The target is a phosphopantetheinyl transferase from Ignavibacterium, possibly a single domain of it, and the binder is a 116-residue nanobody. Both chains are numbered sequentially, without an antibody numbering scheme.

Target sequence: MNIANSEIHIYSINITEPEYDFQKLKEVFSQDEKERVSDYKFIKDRERAIVTFYFRRRILSEYTGKRPEELSFKKNNSGKPLIDIPEYDHLKFNYSHSGEMIIYAISKDSEIGVDIELVKEIPDMNALVENYFSKEEIQVFKNMDNRNDQTNLFYKIWTRKEALVKASGKGISDDLSQINIITDKPDFNNPQKFFYREKHWILSGLSVPENYIATVAYESAKPKEIIYFNEFSII

Starting nanobody: EVQLVESGGGLVQAGGSLRLFCAASGFTVSDYDIAWLRQAPGKRREWVALIDTDGNTEYADSVKDRFTISRDNAKNTVSLQMNSLKPEDTAIYFCARVYLGFPALWGQGTQVTVSS

Computed backbone of the complex, before any changes:
């Protein structure tokens, strides 16, 4: 599969549907992945890990021409996984899971990050807002008088911050409160240009099931075309 | 009132052991991800260990195989067993309630000092 520099590829994988043959999925794993999967106490966490590691390999095999078992991975200093094959350094990826969904984001040459969250009531929402939102964001949040609107705004801001930090690859060395997602006329339905850590980024909301909120962030001066795939695109 | 209170810190010689305790009030520890964080003088606060609602554990590379996080649901506490302590483990240790992968609330901390 080819990816143009003007494109972002998004894969949406459901962890529980279809039913997977987990033993077959593990056949392509490295020894490290086999050990990590076996360390999970609960079968649901183990099954999520198996699906996550399998589709990481299966998706990237489409872009490299290598078999899934031939791929090698490393981590940067912040723990972000990278392809450990020098001729494919241009192939950037990131993934995130929440609830029953895994999202993978793929780009050519652009650093990329993605975050997905199942929308739930947040017991610590006010504490997280006070700790990690900018002063401007806190003001907008506190001026809302509807808890459902607050929850939706929270996840829209949160997933943008998370995606941006993951895309930068530097981890949380910066205070998230220094990142201000709010604009004069916020429009979360369109790509947002952002300057962060001396680079230009694009933040875009992703098309995901109704009870989820997801954001992709990638290094670019201009928005790219987002192309969506699912597990049936690559099985 | 939601509170986390850390205890068990102190002075110990290198190679020694300490056990830290986090007592929670106002909530049930098994309903949340709970972490130990630490902050050495002049350094940023860093993750040490995490136990999730299902009991899965994660550790920073620097403490893996030396530290063990555990939860006692009957006492509503989380503990950190620290073995083979090194001078670089010297820090204030905080117990935190975690949501969405980030510390939301934490206690005042307990000092651990490892002498050579």
């Amino acid at each position: 599969m080819n990816i143009a520099n003007s494109e972002i590829h998004i894969y949406s994988i459901n962890i529980t549907e279809p039913e997977y043959d987990f033993q077959k999925l593990k056949e392509v794993f490295s020894q490290d992945e086999k050990e990590r999967v076996s360390d999970y106490k609960f079968i649901k966490d183990r099954e999520r890990a198996i699906v996550t590691f399998y589709f990481r390999r299966r998706i990237l095999s489409e872009y490299t021409g290598k078999r899934p078992e031939e791929l090698s991975f490393k981590k940067n200093n912040s723990g972000k996984p990278l392809i450990d094959i020098p001729e494919y350094d241009h192939l950037k990826f990131n993934y995130s899971h929440s609830g029953e969904m895994i999202i993978y984001a793929i780009s050519k040459d652009s650093e990329i990050g993605v975050d997905i969250e199942l929308v739930k009531e947040i017991p610590d929402m006010n504490a997280l807002v006070e700790n990690y939102f900018s002063k401007e964001e806190i003001q907008v949040f506190k001026n809302m008088d509807n808890r459902n609107d607050q929850t939706n705004l929270f996840y829209k801001i949160w997933t943008r911050k998370e995606a941006l930090v993951k895309a930068s690859g530097k981890g949380i060395s910066d205070d998230l409160s220094q990142i201000n997602i709010i604009t004069d006329k916020p429009d979360f339905n369109n790509p947002q240009k952002f300057f962060y850590r001396e680079k230009h980024w694009i933040l875009s909301g992703l098309s995901v099931p109704e009870n989820y909120i997801a954001t992709v962030a990638y290094e670019s001066a201009k928005p790219k075309e987002i192309i969506y795939f699912n597990e049936f695109s690559i099985i | 009132e939601v509170q986390l209170v850390e205890s068990g810190g102190g002075l110990v010689q290198a190679g020694g052991s300490l056990r830290l305790f986090c007592a929670a009030s106002g909530f049930t520890v098994s309903d949340y991800d709970i972490a130990w964080l630490r902050q050495a003088p002049g350094k940023r606060r860093e993750w040490v260990a995490l136990i999730d609602t299902d009991g899965n554990t994660e550790y920073a590379d620097s403490v893996k195989d030396r530290f063990t996080i555990s939860r006692d649901n009957a006492k509503n506490t989380v503990s950190l067993q620290m073995n083979s302590l090194k001078p670089e483990d010297t820090a204030i240790y905080f117990c935190a309630r975690v949501y969405l992968g980030f510390p939301a609330l934490w206690g005042q901390g307990t000092q651990v000092t490892v002498s050579s």

The site has two parts. The nanobody's CDR3 lies against a largely hydrophobic surface that includes target L128, Y132, F154 and W158, along with the acidic D124 and E162, while CDR2 meets target F42 and D45. Every structure and every effect on binding here is computed, not measured.

## Variant 1

D54E+F102L+L105R changes both loops. Binder D54 rests on target F42, F102 on Y132, W158, E162, I172 and L176, and L105 on A127. The combination is predicted to be about neutral, so the starting design remains the template, the best design so far. L102 reaches only target Y132 and W158, while R105 forms a salt bridge with D124, so losses and gains may cancel.

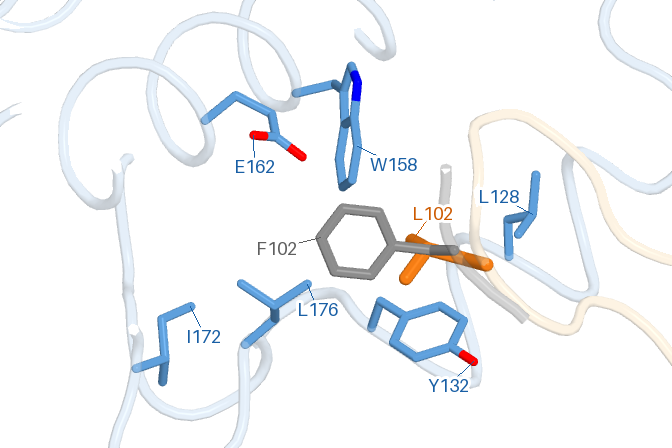
F102L beside target Y132 and W158, with the old side chain gray, the new one orange and target residues blue. Each close-up shows one of several predicted models, with close polar atoms joined by dashes; the text follows the consensus of the predictions, so the two can differ.

## Variant 2

L100H+F102W replaces the leucine lying against target F154 and W158 and enlarges the phenylalanine beside E162. The variant is modelled as the stronger binder and becomes the template. H100 hydrogen-bonds to target E117, while W102 keeps the phenylalanine's contacts, adds G171 and hydrogen-bonds to E162. Giving these acids partners probably helps, though neither edit is isolated.

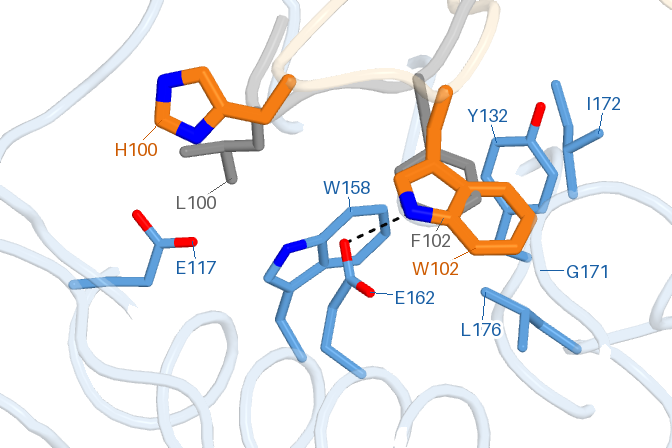
F102W and L100H with target E117, W158 and E162.

## Variant 3

In T57L+Y99E+W102R, the threonine has no stable contact, the tyrosine covers target I122, L128 and W158, and the tryptophan bonds to E162. In silico, these edits should lower affinity sharply. No reliable pose emerges, so the contacts cannot tell us which is responsible.

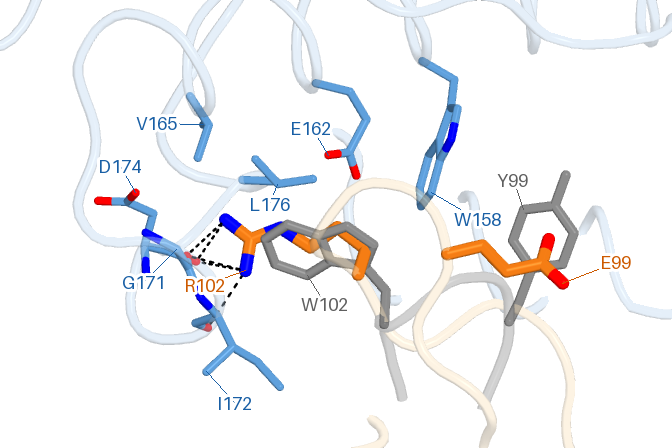
W102R and Y99E with target W158, E162 and I172.

## Variant 4

D54N+Y99E+H100L neutralizes an aspartate near target D45, replaces that same tyrosine, and gives up the histidine's bond to E117. Predicted binding appears enhanced, and all three edits enter the template. N54 hydrogen-bonds to target D45, and neighbouring binder N56 gains bonds to D45 and the K41 backbone. L100 nestles among target I122, L128, F154 and W158. Relieved repulsion and hydrophobic burial plausibly outweigh placing E99 near target D124.

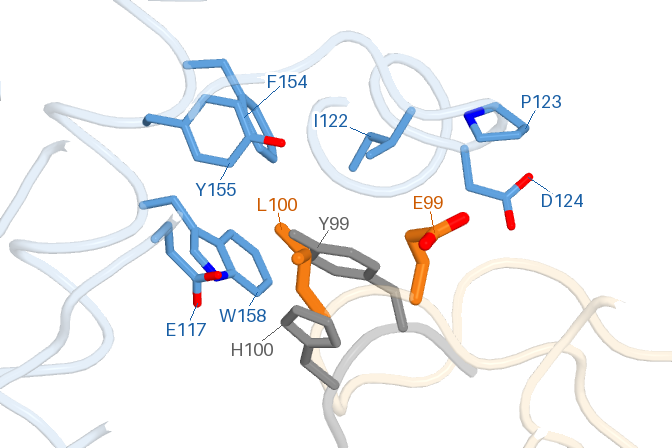
Y99E and H100L among target I122, D124, F154 and W158.

## Variant 5

T53V+W102R changes a CDR2 threonine with no lasting contact and the tryptophan bonded to target E162. The computed call is improved binding, making this the template. V53 stays uninvolved, while R102 lies along target Y132, W158, I172 and L176 and forms a salt bridge with E162. That charge pair is the likely gain, though the edits are not separated. Variant 3 also carries R102, so its context evidently matters.

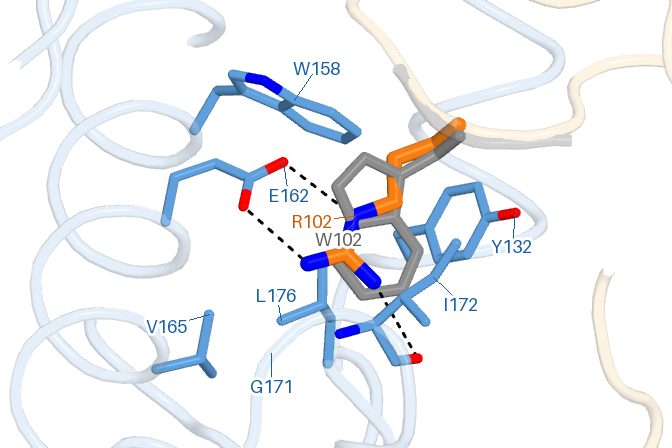
W102R with target Y132, W158, E162 and L176.

## Variant 6

G55D+L100D+R102P alters the glycine whose backbone bonds to target K41, the leucine against F154, Y155 and W158, and the arginine paired with E162. This sequence is expected to bind far more loosely, and its placement is uncertain. A carboxylate among hydrophobic residues and a proline constraining CDR3 could each be costly.

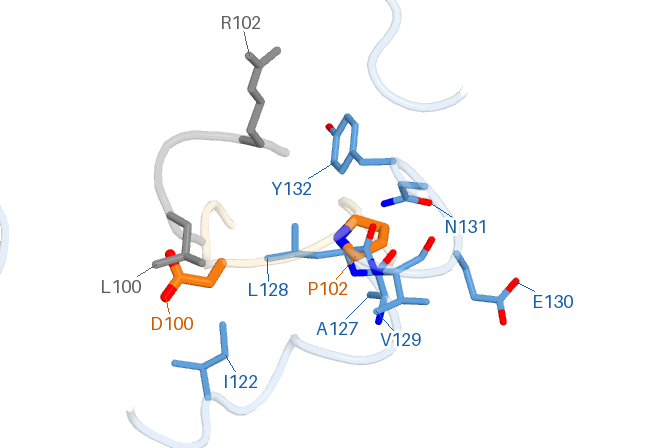
R102P and L100D laid onto the template's pose, near target I122, L128 and Y132.

## Variant 7

N54I+R102L puts hydrocarbon side chains in place of the partners of target D45 and E162. The substitutions greatly reduce predicted affinity. I54 touches target Y40 and F42, and L102 touches Y132, W158 and I172, but neither can bond to an acid, and binder N56 loses its hydrogen bonds too. Packing alone seems a poor replacement.

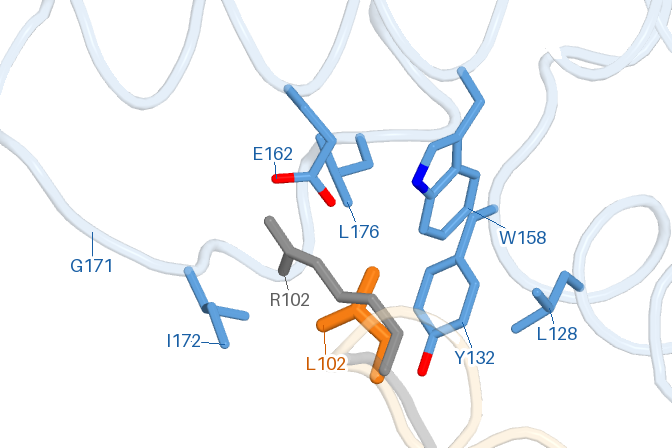
R102L with target Y132, W158, E162 and I172.

## Variant 8

D52N+N54D+E99Q swaps an acid and an amide near target D45 and neutralizes the glutamate beside D124. The variant is modelled as neither stronger nor weaker, and the template stands. N52 makes no stable contact and Q99 removes a like-charge pairing, but D54 brings one back at target D45. These effects may offset each other.

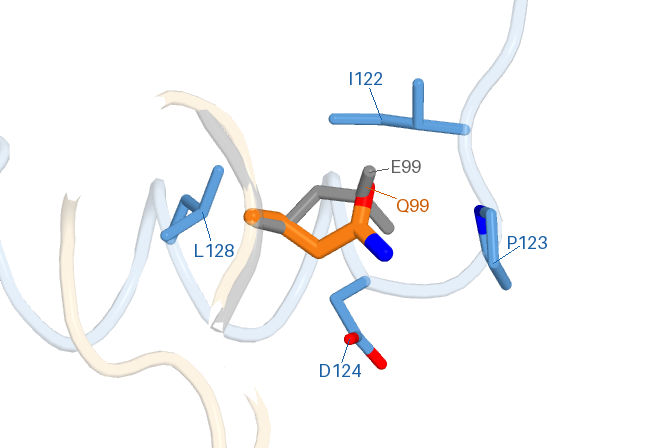
E99Q beside target I122, D124 and L128.

## Variant 9

G55P+N56R+R102Q replaces two CDR2 residues that between them bond to target K41 and D45, plus the arginine at E162. By computation, affinity should fall steeply. P55 disengages, R56 turns to target Y40, and Q102 offers E162 a neutral hydrogen bond. Both the rearranged CDR2 and the missing charge may contribute.

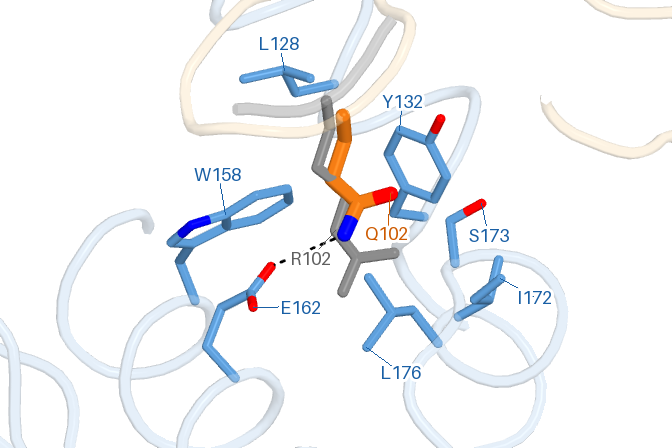
R102Q with target W158, E162 and S173.

## Variant 10

N54D+L100I+R102H edits the partners of target D45, the F154 patch and E162, respectively. With these present, modelled binding appears greatly diminished. D54 faces a like charge, I100 misses target I122 and Y155, and H102 hydrogen-bonds to E162 without reaching L176. Several compromises probably add up.

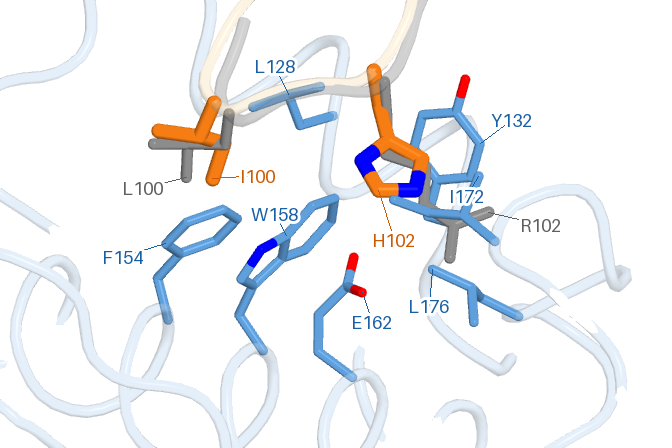
R102H and L100I among target L128, F154, W158 and E162.

## Variant 11

N56R+R97L changes the asparagine bonded to target K41 and D45 and the CDR3 arginine paired with D124. The prediction is weakened binding. R56 moves to target D39 and Y40, and L97 only grazes D124. Binder N54 picks up bonds to the target backbone, apparently too little to compensate.

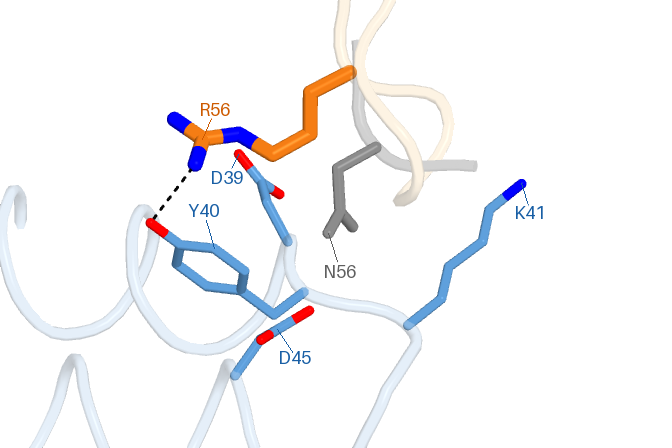
N56R near target D39, Y40, K41 and D45.

## Variant 12

R102T+A104L shortens the partner of target E162 and enlarges an alanine tucked against D124 and L128. The sequence is predicted to bind much more loosely, with no dependable pose. Threonine cannot supply the salt bridge, and leucine may crowd the alanine's niche.

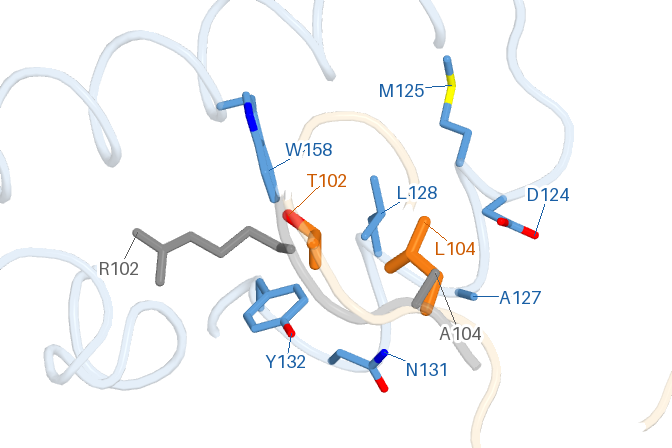
R102T and A104L overlaid on the template's pose, with target D124, L128 and Y132.

## Variant 13

Y32L+N56G+L100W changes all three CDRs, at contacts with target P123, with K41 and D45, and with the F154 patch. Together the edits markedly reduce computed affinity. The binder cannot be placed reliably, so overfilling of the leucine's site by tryptophan is only a guess.

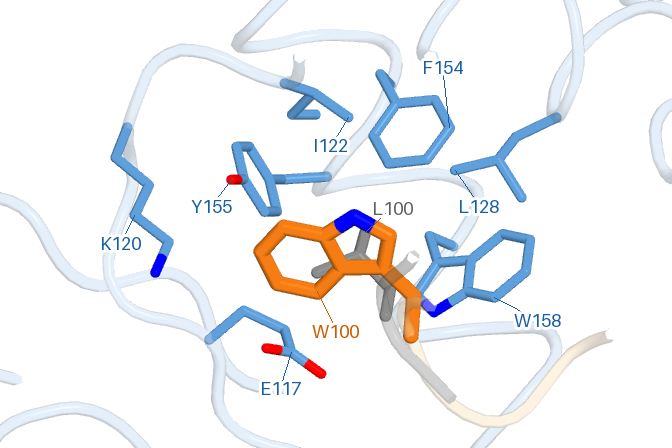
L100W among target I122, F154, Y155 and W158.

## Variant 14

R102I+A104K removes the positive charge at target E162 and adds one where alanine meets D124 and L128. In silico, this should lower affinity substantially. There is no trustworthy pose to read, but a charge at binder position 104 seems no substitute for one at 102.

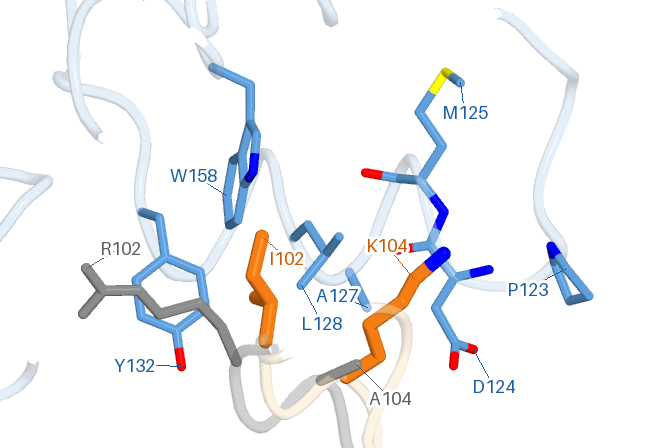
R102I and A104K superposed on the template's pose, near target D124, L128 and W158.

## Variant 15

G55Y+N56Y puts aromatic rings where CDR2 bonds to target K41 and D45. Predicted binding appears essentially unaffected, and the template is kept. Y55 leans on target K41 and Y56 on R36, while binder N54 gains bonds to the K41 and F42 backbone. The loop seems to find a comparable alternative grip.

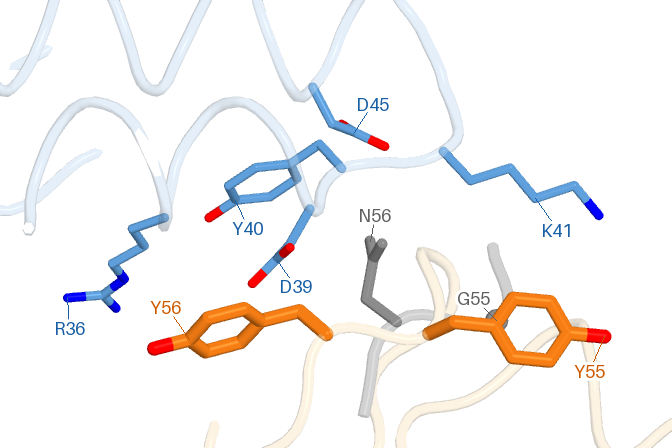
N56Y and G55Y with target R36, K41 and D45.

## Variant 16

Y32S+A104Y shrinks the CDR1 residue on target P123 and enlarges the alanine against D124 and L128. The computed call is much weaker binding. S32 loses contact. Y104 adds a hydrogen bond to target D124, but binder E99 comes off D124 and L100 off L128, suggesting that the ring displaces its neighbours.

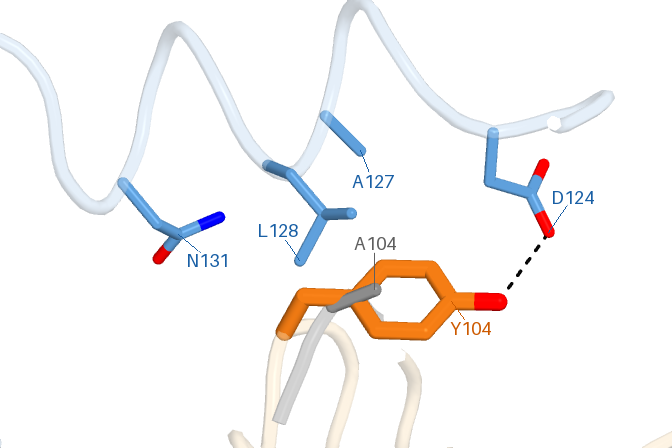
A104Y against target D124, A127, L128 and N131.

## Variant 17

N54T+E99Q+L105G edits residues touching target D45, D124 and A127, respectively. This sequence is expected to bind more loosely. T54 preserves the asparagine's contacts, but Q99 leaves target L128, G105 leaves A127, and binder W106 leaves N131. The lost packing is the likeliest cause.

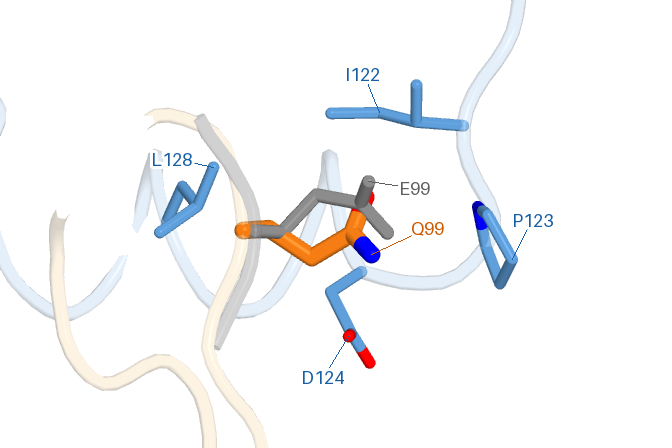
E99Q with target I122, P123, D124 and L128.

## What the target wants

The best design is variant 5, carrying T53V+D54N+Y99E+F102R relative to the start. It is predicted to bind far better than the starting nanobody, with a confidently modelled interface.

Final nanobody: EVQLVESGGGLVQAGGSLRLFCAASGFTVSDYDIAWLRQAPGKRREWVALIDVNGNTEYADSVKDRFTISRDNAKNTVSLQMNSLKPEDTAIYFCARVELGRPALWGQGTQVTVSS

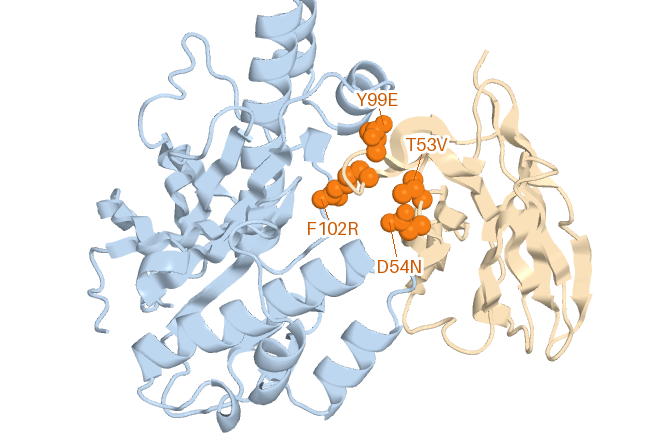
The final complex, with the target pale blue, the binder pale orange and side chains that differ from the start as orange spheres.

The predictions favor an interface carried by CDR3, although edits always come in groups, so each preference is an inference. Binder position 102 suits arginine, long enough to lie along target Y132 and W158 and charged to pair with E162. Every variant that replaces it fares far worse. Position 100 suits leucine, fitted among target I122, L128, F154, Y155 and W158. In support, the models favor binder R97 against target D124, a small alanine at 104, and retained packing from Y32 and L105.

CDR2 appears more adaptable. A neutral hydrogen-bond donor at binder position 54 suits target D45, and positions 55 and 56 accept a pair of tyrosines. The predictions argue against charge or extra bulk at 100, large side chains at 104, arginine at 56, and trading the salt bridges to target D124 and E162 for hydrophobic contact alone.